A threonine in a loop between two helices sat at the centre of this site on the transcriptional repressor SdpR. The binder was an antibody Fv whose starting model made hydrogen bonds to that threonine's backbone from both chains. All structures and outcomes here are model predictions, untested by experiment.

Target sequence: MKPGGYEVAASARLDATFLALADPTRRAILARLALGEASVMELAAPFTMSQPAISKHLKVLERAGLVRVGQDAQRRPRRLDGEALQAASVWIEKCRAEWEANYQRLDRLLAALQRGERPGGRAPRKTSPRARR

Starting antibody: VH: QVQLVESGGGLVQPGRSLRLSCAASGFTFSDASMHWVRQVPGKGLEWVSGINHEDGKIVYADFVKGRFTIARDNAKNSLFLQMNSLRAEDTALYYCAKGDSDDDLRPSRMDVWGQGTTVTVSS VL: AIQMTQSPSSLSASVGDRVTITCRTSQTVIGFLNWYQQKPGKAPKLLIYDATNLQSGVPSRFSGSGYGTDFTLTISSLQPEDFATYFCQQGLYAPLAFGQGTKVEIK

Predicted structure:
Amino acid sequence: MKPGGYEVAASARLDATFLALADPTRRAILARLALGEASVMELAAPFTMSQPAISKHLKVLERAGLVRVGQDAQRRPRRLDGEALQAASVWIEKCRAEWEANYQRLDRLLAALQRGERPGGRAPRKTSPRARR
Amino acid sequence: QVQLVESGGGLVQPGRSLRLSCAASGFTFSDASMHWVRQVPGKGLEWVSGINHEDGKIVYADFVKGRFTIARDNAKNSLFLQMNSLRAEDTALYYCAKGDSDDDLRPSRMDVWGQGTTVTVSS
Amino acid sequence: AIQMTQSPSSLSASVGDRVTITCRTSQTVIGFLNWYQQKPGKAPKLLIYDATNLQSGVPSRFSGSGYGTDFTLTISSLQPEDFATYFCQQGLYAPLAFGQGTKVEIK
């Protein structure tokens, strides 16, 4: 994970990744490649789509950096490239974690208000602390 | 407008063969994936076979086990199912169905169906 | 082949009722699940494609939802013409597969 990967240049790469992921067919292809590399023919075999359709999707995934061609020159298998996928995952998790942190901050504030720790006001009579949510 | 008409069904003895035909009209046949689906009366639907338009990819249901052959003739706007070594369990109404021709990049759905042709396999 | 299980196998309902039919797949089909309606003596008719999309000409009281392995067809206010058998079908993997059907009958 790279904490600083959300800069302007990283945002352009991230946009390409999310655009490629915004297609359920391409996500099905990635799910298959997560189990192991496959040639275009091997990848197309279990799907209902044609081999040319799979090839077109693979080109989009390759341009986005989510897929690369493996080392077997004859089969030219495609394989998942974890770097771009990891970048998208990091961004999503960062948003989720910030959201969770804000929820925890609000929860602490509500608990403090119930204990009578209001700014600038008279202190209410003290009560038992309430369980934090 | 879009129409599929099946023919070639009939009564046959086990072990014999039949050839089903499906005549298509009202759309560009060569741009559509095509399917055979069967239904035992009072029972559910069972996908038999399909053939894609772009690369001619053919798939069969597991129960076919080499007994059936799907083919298309784009010049005649026709789909075929050659059924060999027929068994009693092949008795069904056989539908021809058209795959959506909008976008070959997506998995198949069957948007137009024929009325079916009946195959009865009994001694 | 992917196993497809519909629930319930049959149901009785009155005109105006909300009807819910579920379809479960043995492995994820992402969002590539279609729903068909079949009336006695007639061919199936496509209602919903790719889980949520209403086919052209299908009334808006029909809707679909779900992703992965669990999918739902909903009829918001059942009409007399909706008494039929409903089938789900996965389109992602070959061979294609249909659910066993759900018969919706008048109560």

Numbering ran sequentially along each chain. Antibody residues are marked heavy-chain or light-chain, and unmarked residues belong to the target. The site comprised the loop from Pro46 to Ser50, including the central Thr48, and helical surfaces around Pro24, Ala45 and His57. Each design was built on the incumbent, the best so far, and its edits were kept only if it took the incumbent's place.

Heavy-chain Leu105Pro was predicted to lower affinity. The leucine, in CDR-H3, had packed against Ala53, Lys56 and His57 while its backbone hydrogen-bonded to His57. The variant gave no reliable model of the complex. Proline has less reach, lacks an amide hydrogen and constrains the loop, any of which could have mattered.

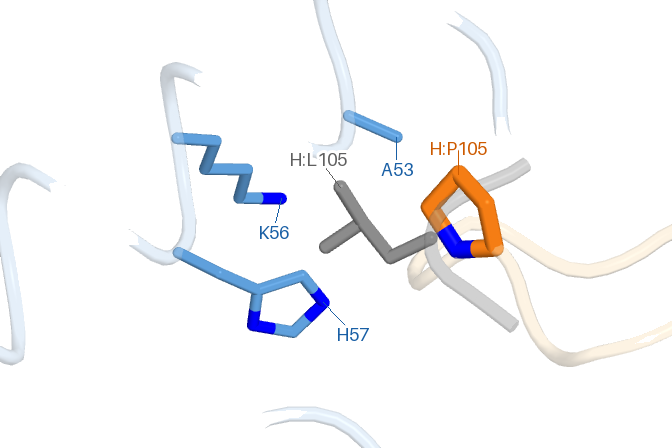
Heavy-chain Leu105Pro beside Ala53, Lys56 and His57, with the old side chain gray, the new one orange and target residues blue. Dashes in these pictures mark polar contacts in a single prediction; the description keeps to bonds found in a majority of the models.

The design with light-chain Leu92Ser was computed to bind more weakly than the incumbent. This CDR-L3 leucine had rested on Ala28 and Phe47 and shared a backbone hydrogen bond with Thr48. No trustworthy pose emerged, but a small polar serine probably covered that nonpolar patch poorly.

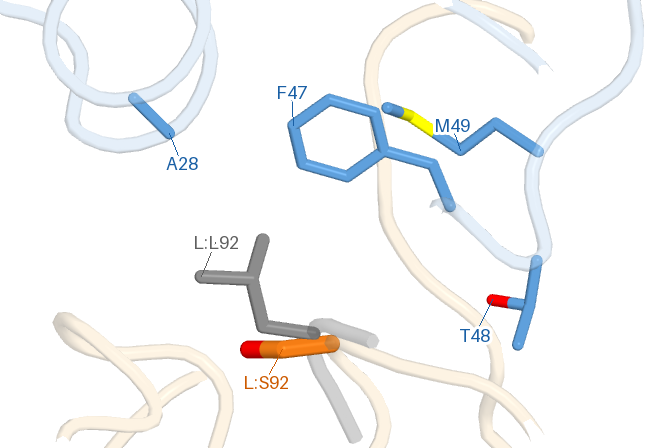
Light-chain Leu92Ser near Ala28, Phe47, Thr48 and Met49.

The likely effect of heavy-chain Leu105Phe + Pro107Asp was weaker predicted binding. In CDR-H3, the leucine had lain along the His57 helix and the proline against Met49. The pair put a bulky ring and a charge on these packing surfaces, but the binding mode became uncertain and neither edit could be singled out.

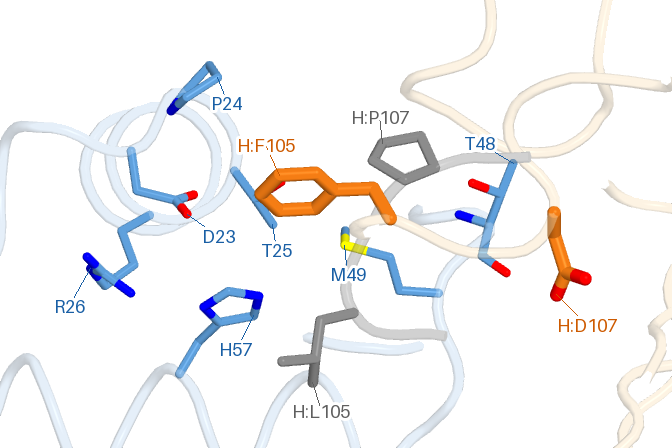
Heavy-chain Leu105Phe + Pro107Asp laid onto the earlier pose, near Thr25, Met49 and His57.

Relative to the incumbent, heavy-chain Asn52Ser + light-chain Leu92Met seemed to disfavor the modelled complex. The CDR-H2 asparagine had hydrogen-bonded to the Thr48 backbone, which a shorter serine might not reach. Methionine kept the leucine's nonpolar character but not its branching. Without a dependable pose, both explanations remained guesses.

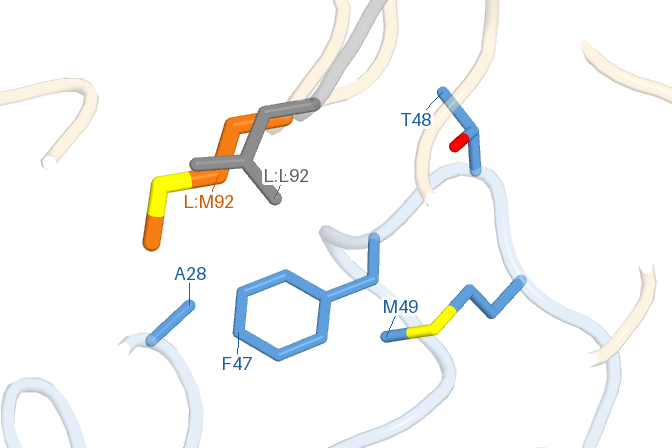
Light-chain Leu92Met near Ala28, Phe47, Thr48 and Met49.

Light-chain Leu92Phe was also predicted to reduce affinity. Its placement was unresolved, so whether the ring fitted between Ala28 and Phe47 was unknown. Alongside the serine result, this suggested that the position needed leucine's size and shape as well as its hydrophobicity.

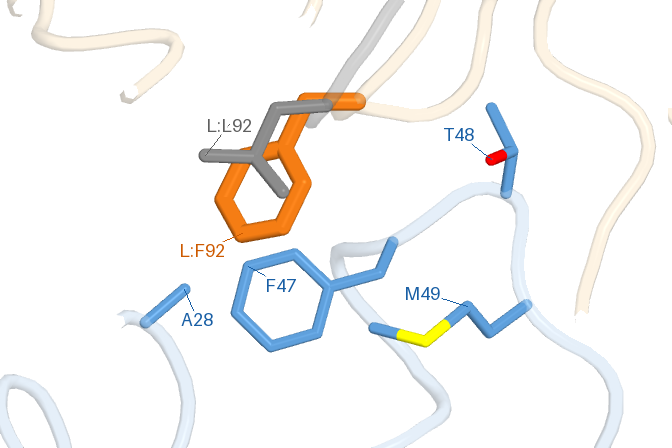
Light-chain Leu92Phe near Ala28, Phe47, Thr48 and Met49.

With light-chain Ile30Trp + Tyr93Asp, computed binding was weaker than the incumbent's. The CDR-L1 isoleucine had touched Pro24 and Ala28, and the CDR-L3 tyrosine had covered Pro46 and Phe47. No convincing complex formed in the model. Tryptophan may have been too large, or aspartate unsuited to a nonpolar surface.

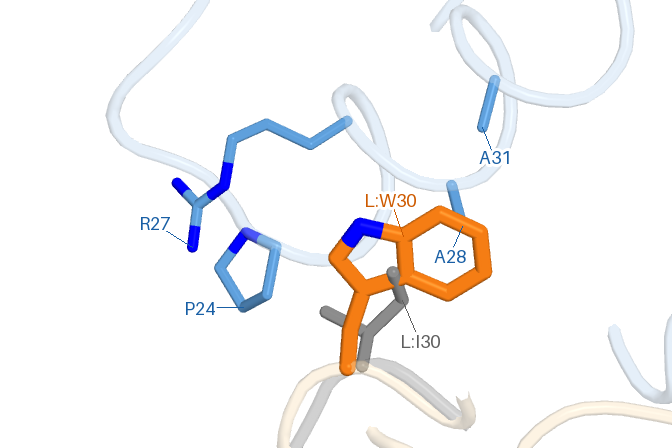
Light-chain Ile30Trp laid onto the earlier pose, near Pro24, Arg27, Ala28 and Ala31.

The expected effect of light-chain Ala94His was much stronger binding, and this design became the incumbent. The CDR-L3 alanine had offered only a backbone hydrogen bond to Pro46. Histidine kept that bond and added packing against Thr48, while light-chain Leu92 gained contact with Met49. The ring apparently filled unused space beside the central loop.

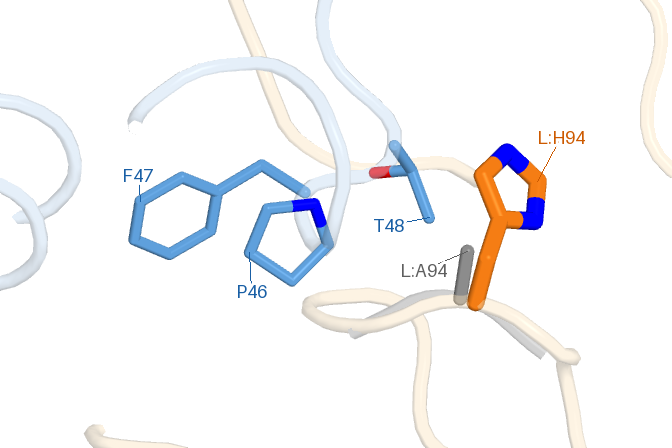
Light-chain Ala94His beside Pro46, Phe47 and Thr48.

Heavy-chain Asp55Glu appeared to disfavor the complex strongly in the prediction. The CDR-H2 aspartate had nestled against Ser50 and Pro52 and hydrogen-bonded to the backbone of Gln51, at the start of a helix. Glutamate could not be placed with confidence. Since the charge was unchanged, its extra methylene probably spoiled a closely spaced, cap-like interaction.

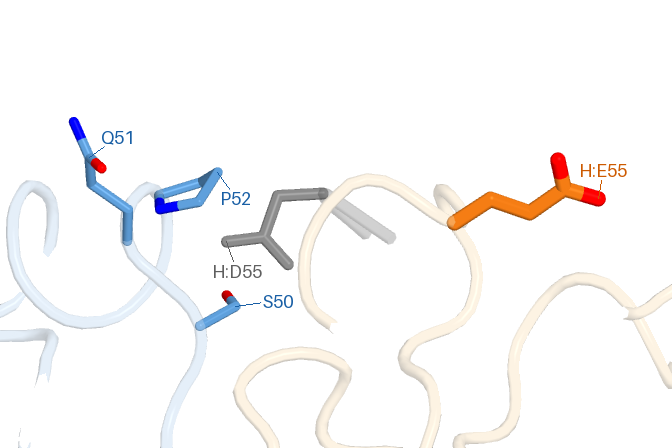
Heavy-chain Asp55Glu laid onto the earlier pose, near Ser50, Gln51 and Pro52.

Light-chain Leu96Met was predicted to roughly preserve affinity and was not kept. The CDR-L3 leucine had only grazed Thr48 in the incumbent, whereas methionine packed against it. The closer contact brought no evident benefit, so either nonpolar side chain seemed adequate.

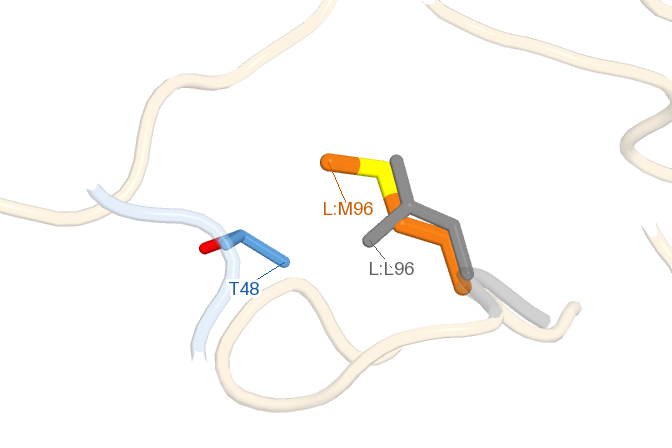
Light-chain Leu96Met beside Thr48.

The design carrying light-chain Phe32Val + Gly91Ser was modelled as a weaker binder than the incumbent. The CDR-L1 phenylalanine had spanned Pro24 and Thr25, but valine reached only Pro24. The CDR-L3 serine retained glycine's backbone hydrogen bond to Thr48. Light-chain Leu96 gained packing on Thr48, while light-chain Leu92 lost Met49. Reduced nonpolar coverage was a plausible cause, though the edits were not separated.

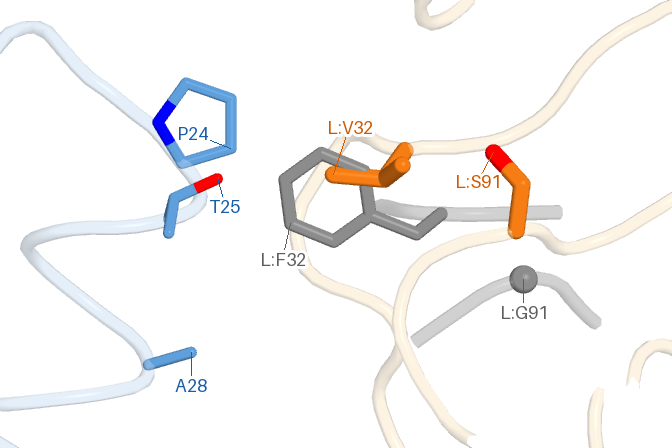
Light-chain Phe32Val + Gly91Ser near Pro24, Thr25 and Ala28.

The computed effect of heavy-chain Lys57Met was that binding weakened. The CDR-H2 lysine had hydrogen-bonded to the backbone of Ala44, Ala45 and Phe47, where a helix ends and exposes carbonyl oxygens. Methionine, with no side-chain donor, merely brushed Ala45. The lysine's charged tip therefore seemed to matter more than its hydrocarbon stem.

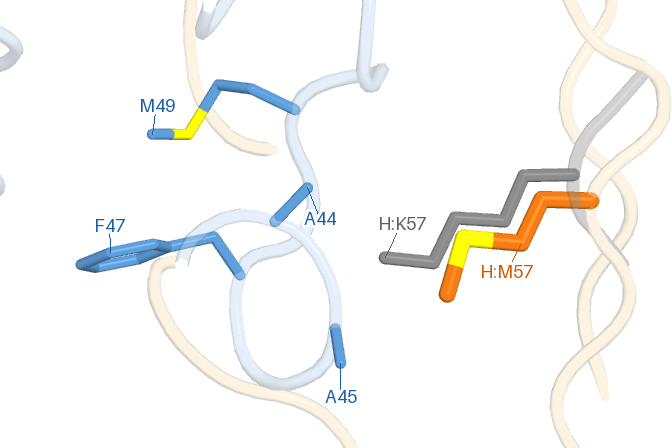
Heavy-chain Lys57Met near Ala44, Ala45, Phe47 and Met49.

Against the incumbent, heavy-chain Lys57Tyr was predicted to disfavor complex formation greatly. The model settled on no clear arrangement. A neutral hydroxyl on a rigid ring was presumably a poor substitute for a flexible cation among those carbonyls.

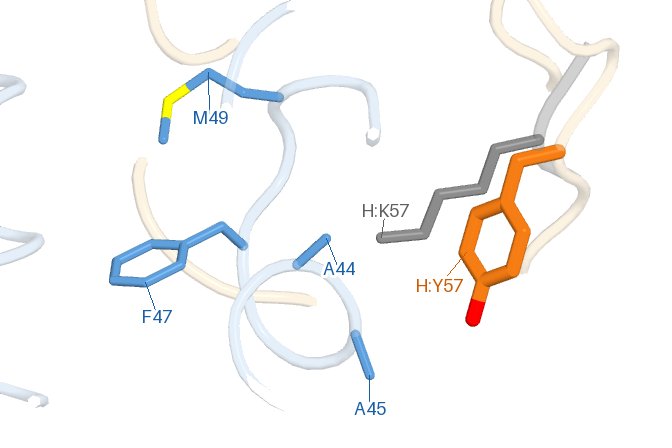
Heavy-chain Lys57Tyr near Ala44, Ala45, Phe47 and Met49.

Heavy-chain Lys57Arg + light-chain Gly31Ile was predicted to enhance affinity, and both edits entered the incumbent. Arginine kept the hydrogen bonds to the Ala44, Ala45 and Phe47 backbone and also packed on Ala45, consistent with a preference for a positive donor. In CDR-L1, isoleucine reached Pro24 where glycine had made no lasting contact. Either edit, or both, could have supplied the gain.

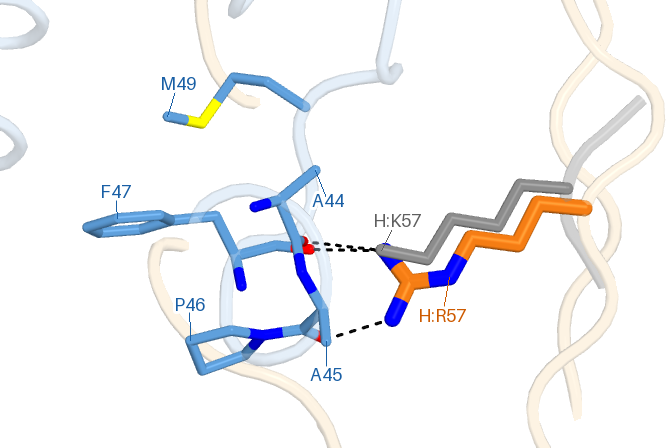
Heavy-chain Lys57Arg near Ala44, Ala45, Pro46 and Phe47.

With light-chain Phe32Tyr, the antibody was expected to bind less strongly than the incumbent. Tyrosine stayed on Pro24 but exchanged phenylalanine's packing on Thr25 for hydrogen bonds to that residue, including its backbone. Heavy-chain Arg106 also gained a salt bridge with Asp23. These polar contacts may not have repaid the cost of shedding water. As with valine, the outcome pointed to the value of packing on Thr25.

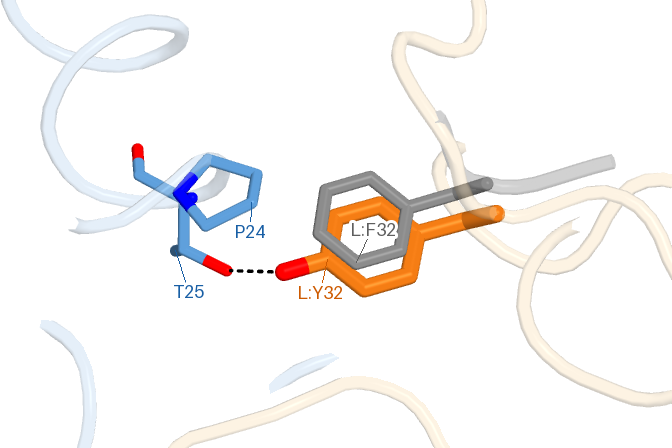
Light-chain Phe32Tyr beside Pro24 and Thr25.

The likely effect of heavy-chain Glu54Ser + Pro107Phe was far weaker predicted binding. The CDR-H2 glutamate had hydrogen-bonded to Ser50 and packed on Ser50 and Pro52, while the CDR-H3 proline had touched Met49. The variant yielded no credible pose. Lost reach at the first position or crowding at the second was possible, but neither was isolated.

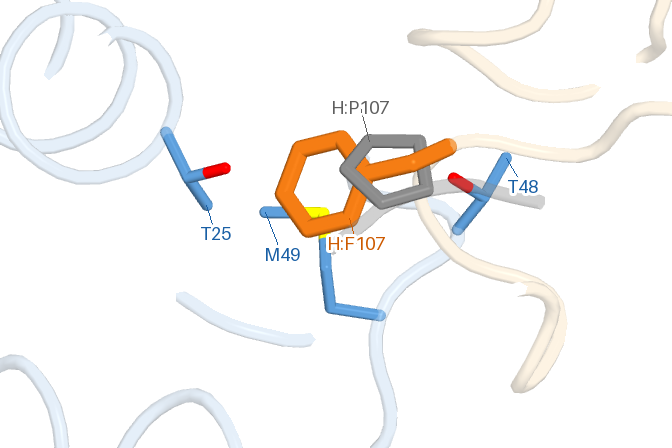
Heavy-chain Pro107Phe laid onto the earlier pose, near Thr25, Thr48 and Met49.

Relative to the incumbent, light-chain Ile30Phe seemed to favor the modelled complex, and it was carried forward. Isoleucine had packed on Pro24 and Ala28, whereas phenylalanine lay against Arg27 and Ala28. The flat ring probably suited the arginine's long side chain, while light-chain Ile31 still covered Pro24. The earlier tryptophan had come with a second edit, so it had not ruled out aromatics here.

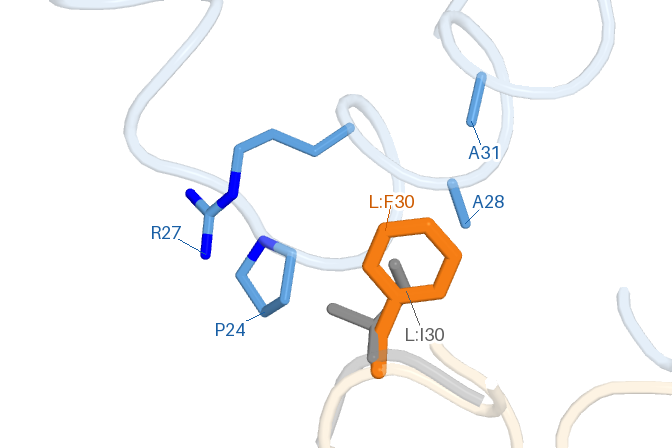
Light-chain Ile30Phe near Pro24, Arg27, Ala28 and Ala31.

Heavy-chain Leu105Ile was predicted to lower affinity. Isoleucine retained the packing and backbone hydrogen bond at His57 but lost Ala53 and Lys56. Elsewhere, heavy-chain Glu54 gained a salt bridge with Lys56 and stopped packing on Ser50, heavy-chain Pro107 met Thr25, and the heavy-chain Ser108 backbone hydrogen-bonded to Thr48. These changes apparently did not compensate. With the proline and phenylalanine designs, this suggested that leucine's shape best matched the helix face.

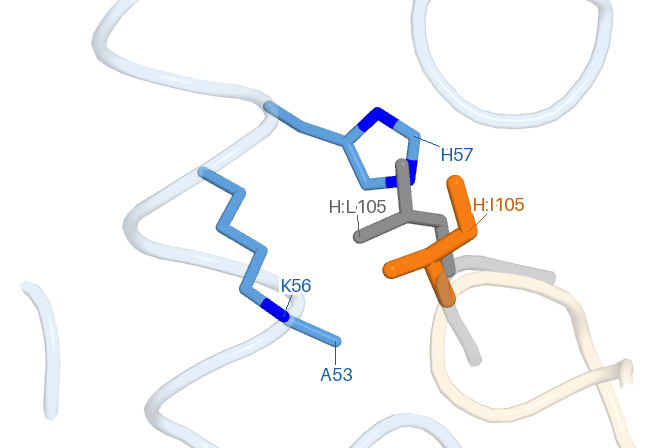
Heavy-chain Leu105Ile beside Ala53, Lys56 and His57.

The best design overall combined heavy-chain Lys57Arg with light-chain Ile30Phe + Gly31Ile + Ala94His. It was predicted to bind far better than the starting antibody, and its interface was modelled with confidence.

Final antibody: VH: QVQLVESGGGLVQPGRSLRLSCAASGFTFSDASMHWVRQVPGKGLEWVSGINHEDGRIVYADFVKGRFTIARDNAKNSLFLQMNSLRAEDTALYYCAKGDSDDDLRPSRMDVWGQGTTVTVSS VL: AIQMTQSPSSLSASVGDRVTITCRTSQTVFIFLNWYQQKPGKAPKLLIYDATNLQSGVPSRFSGSGYGTDFTLTISSLQPEDFATYFCQQGLYHPLAFGQGTKVEIK

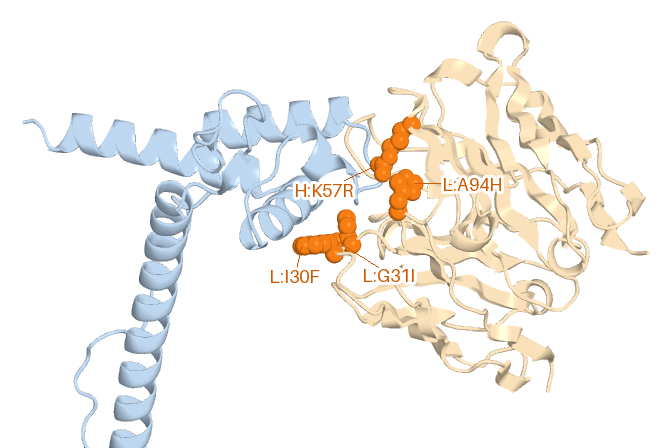
The whole final complex, with the target pale blue, the antibody pale orange and side chains that differ from the start as orange spheres.

Overall, the predictions favored a binder that hydrogen-bonded to the backbone of the target's central loop and packed closely around it. CDR-L3 did so through the backbone of light-chain Gly91, Leu92 and His94. Leucine was preferred against Ala28 and Phe47, and the histidine beside Thr48 gave the one large gain from a single edit. The carbonyls of Ala44, Ala45 and Phe47 suited lysine or arginine at heavy-chain 57, while the Gln51 backbone suited a short aspartate at heavy-chain 55. The flanking helices favored nonpolar side chains: leucine at heavy-chain 105, phenylalanine at light-chain 30 and 32, and possibly isoleucine at light-chain 31.

The predictions argued against removing the positive charge at heavy-chain 57, lengthening heavy-chain Asp55, reshaping heavy-chain Leu105 or light-chain Leu92, and trading packing on Thr25 for polar contacts. Heavy-chain Asn52, Glu54 and Pro107 and light-chain Gly91 and Tyr93 were changed only in paired edits that fared worse, so keeping them was the cautious choice, though their individual importance remained uncertain.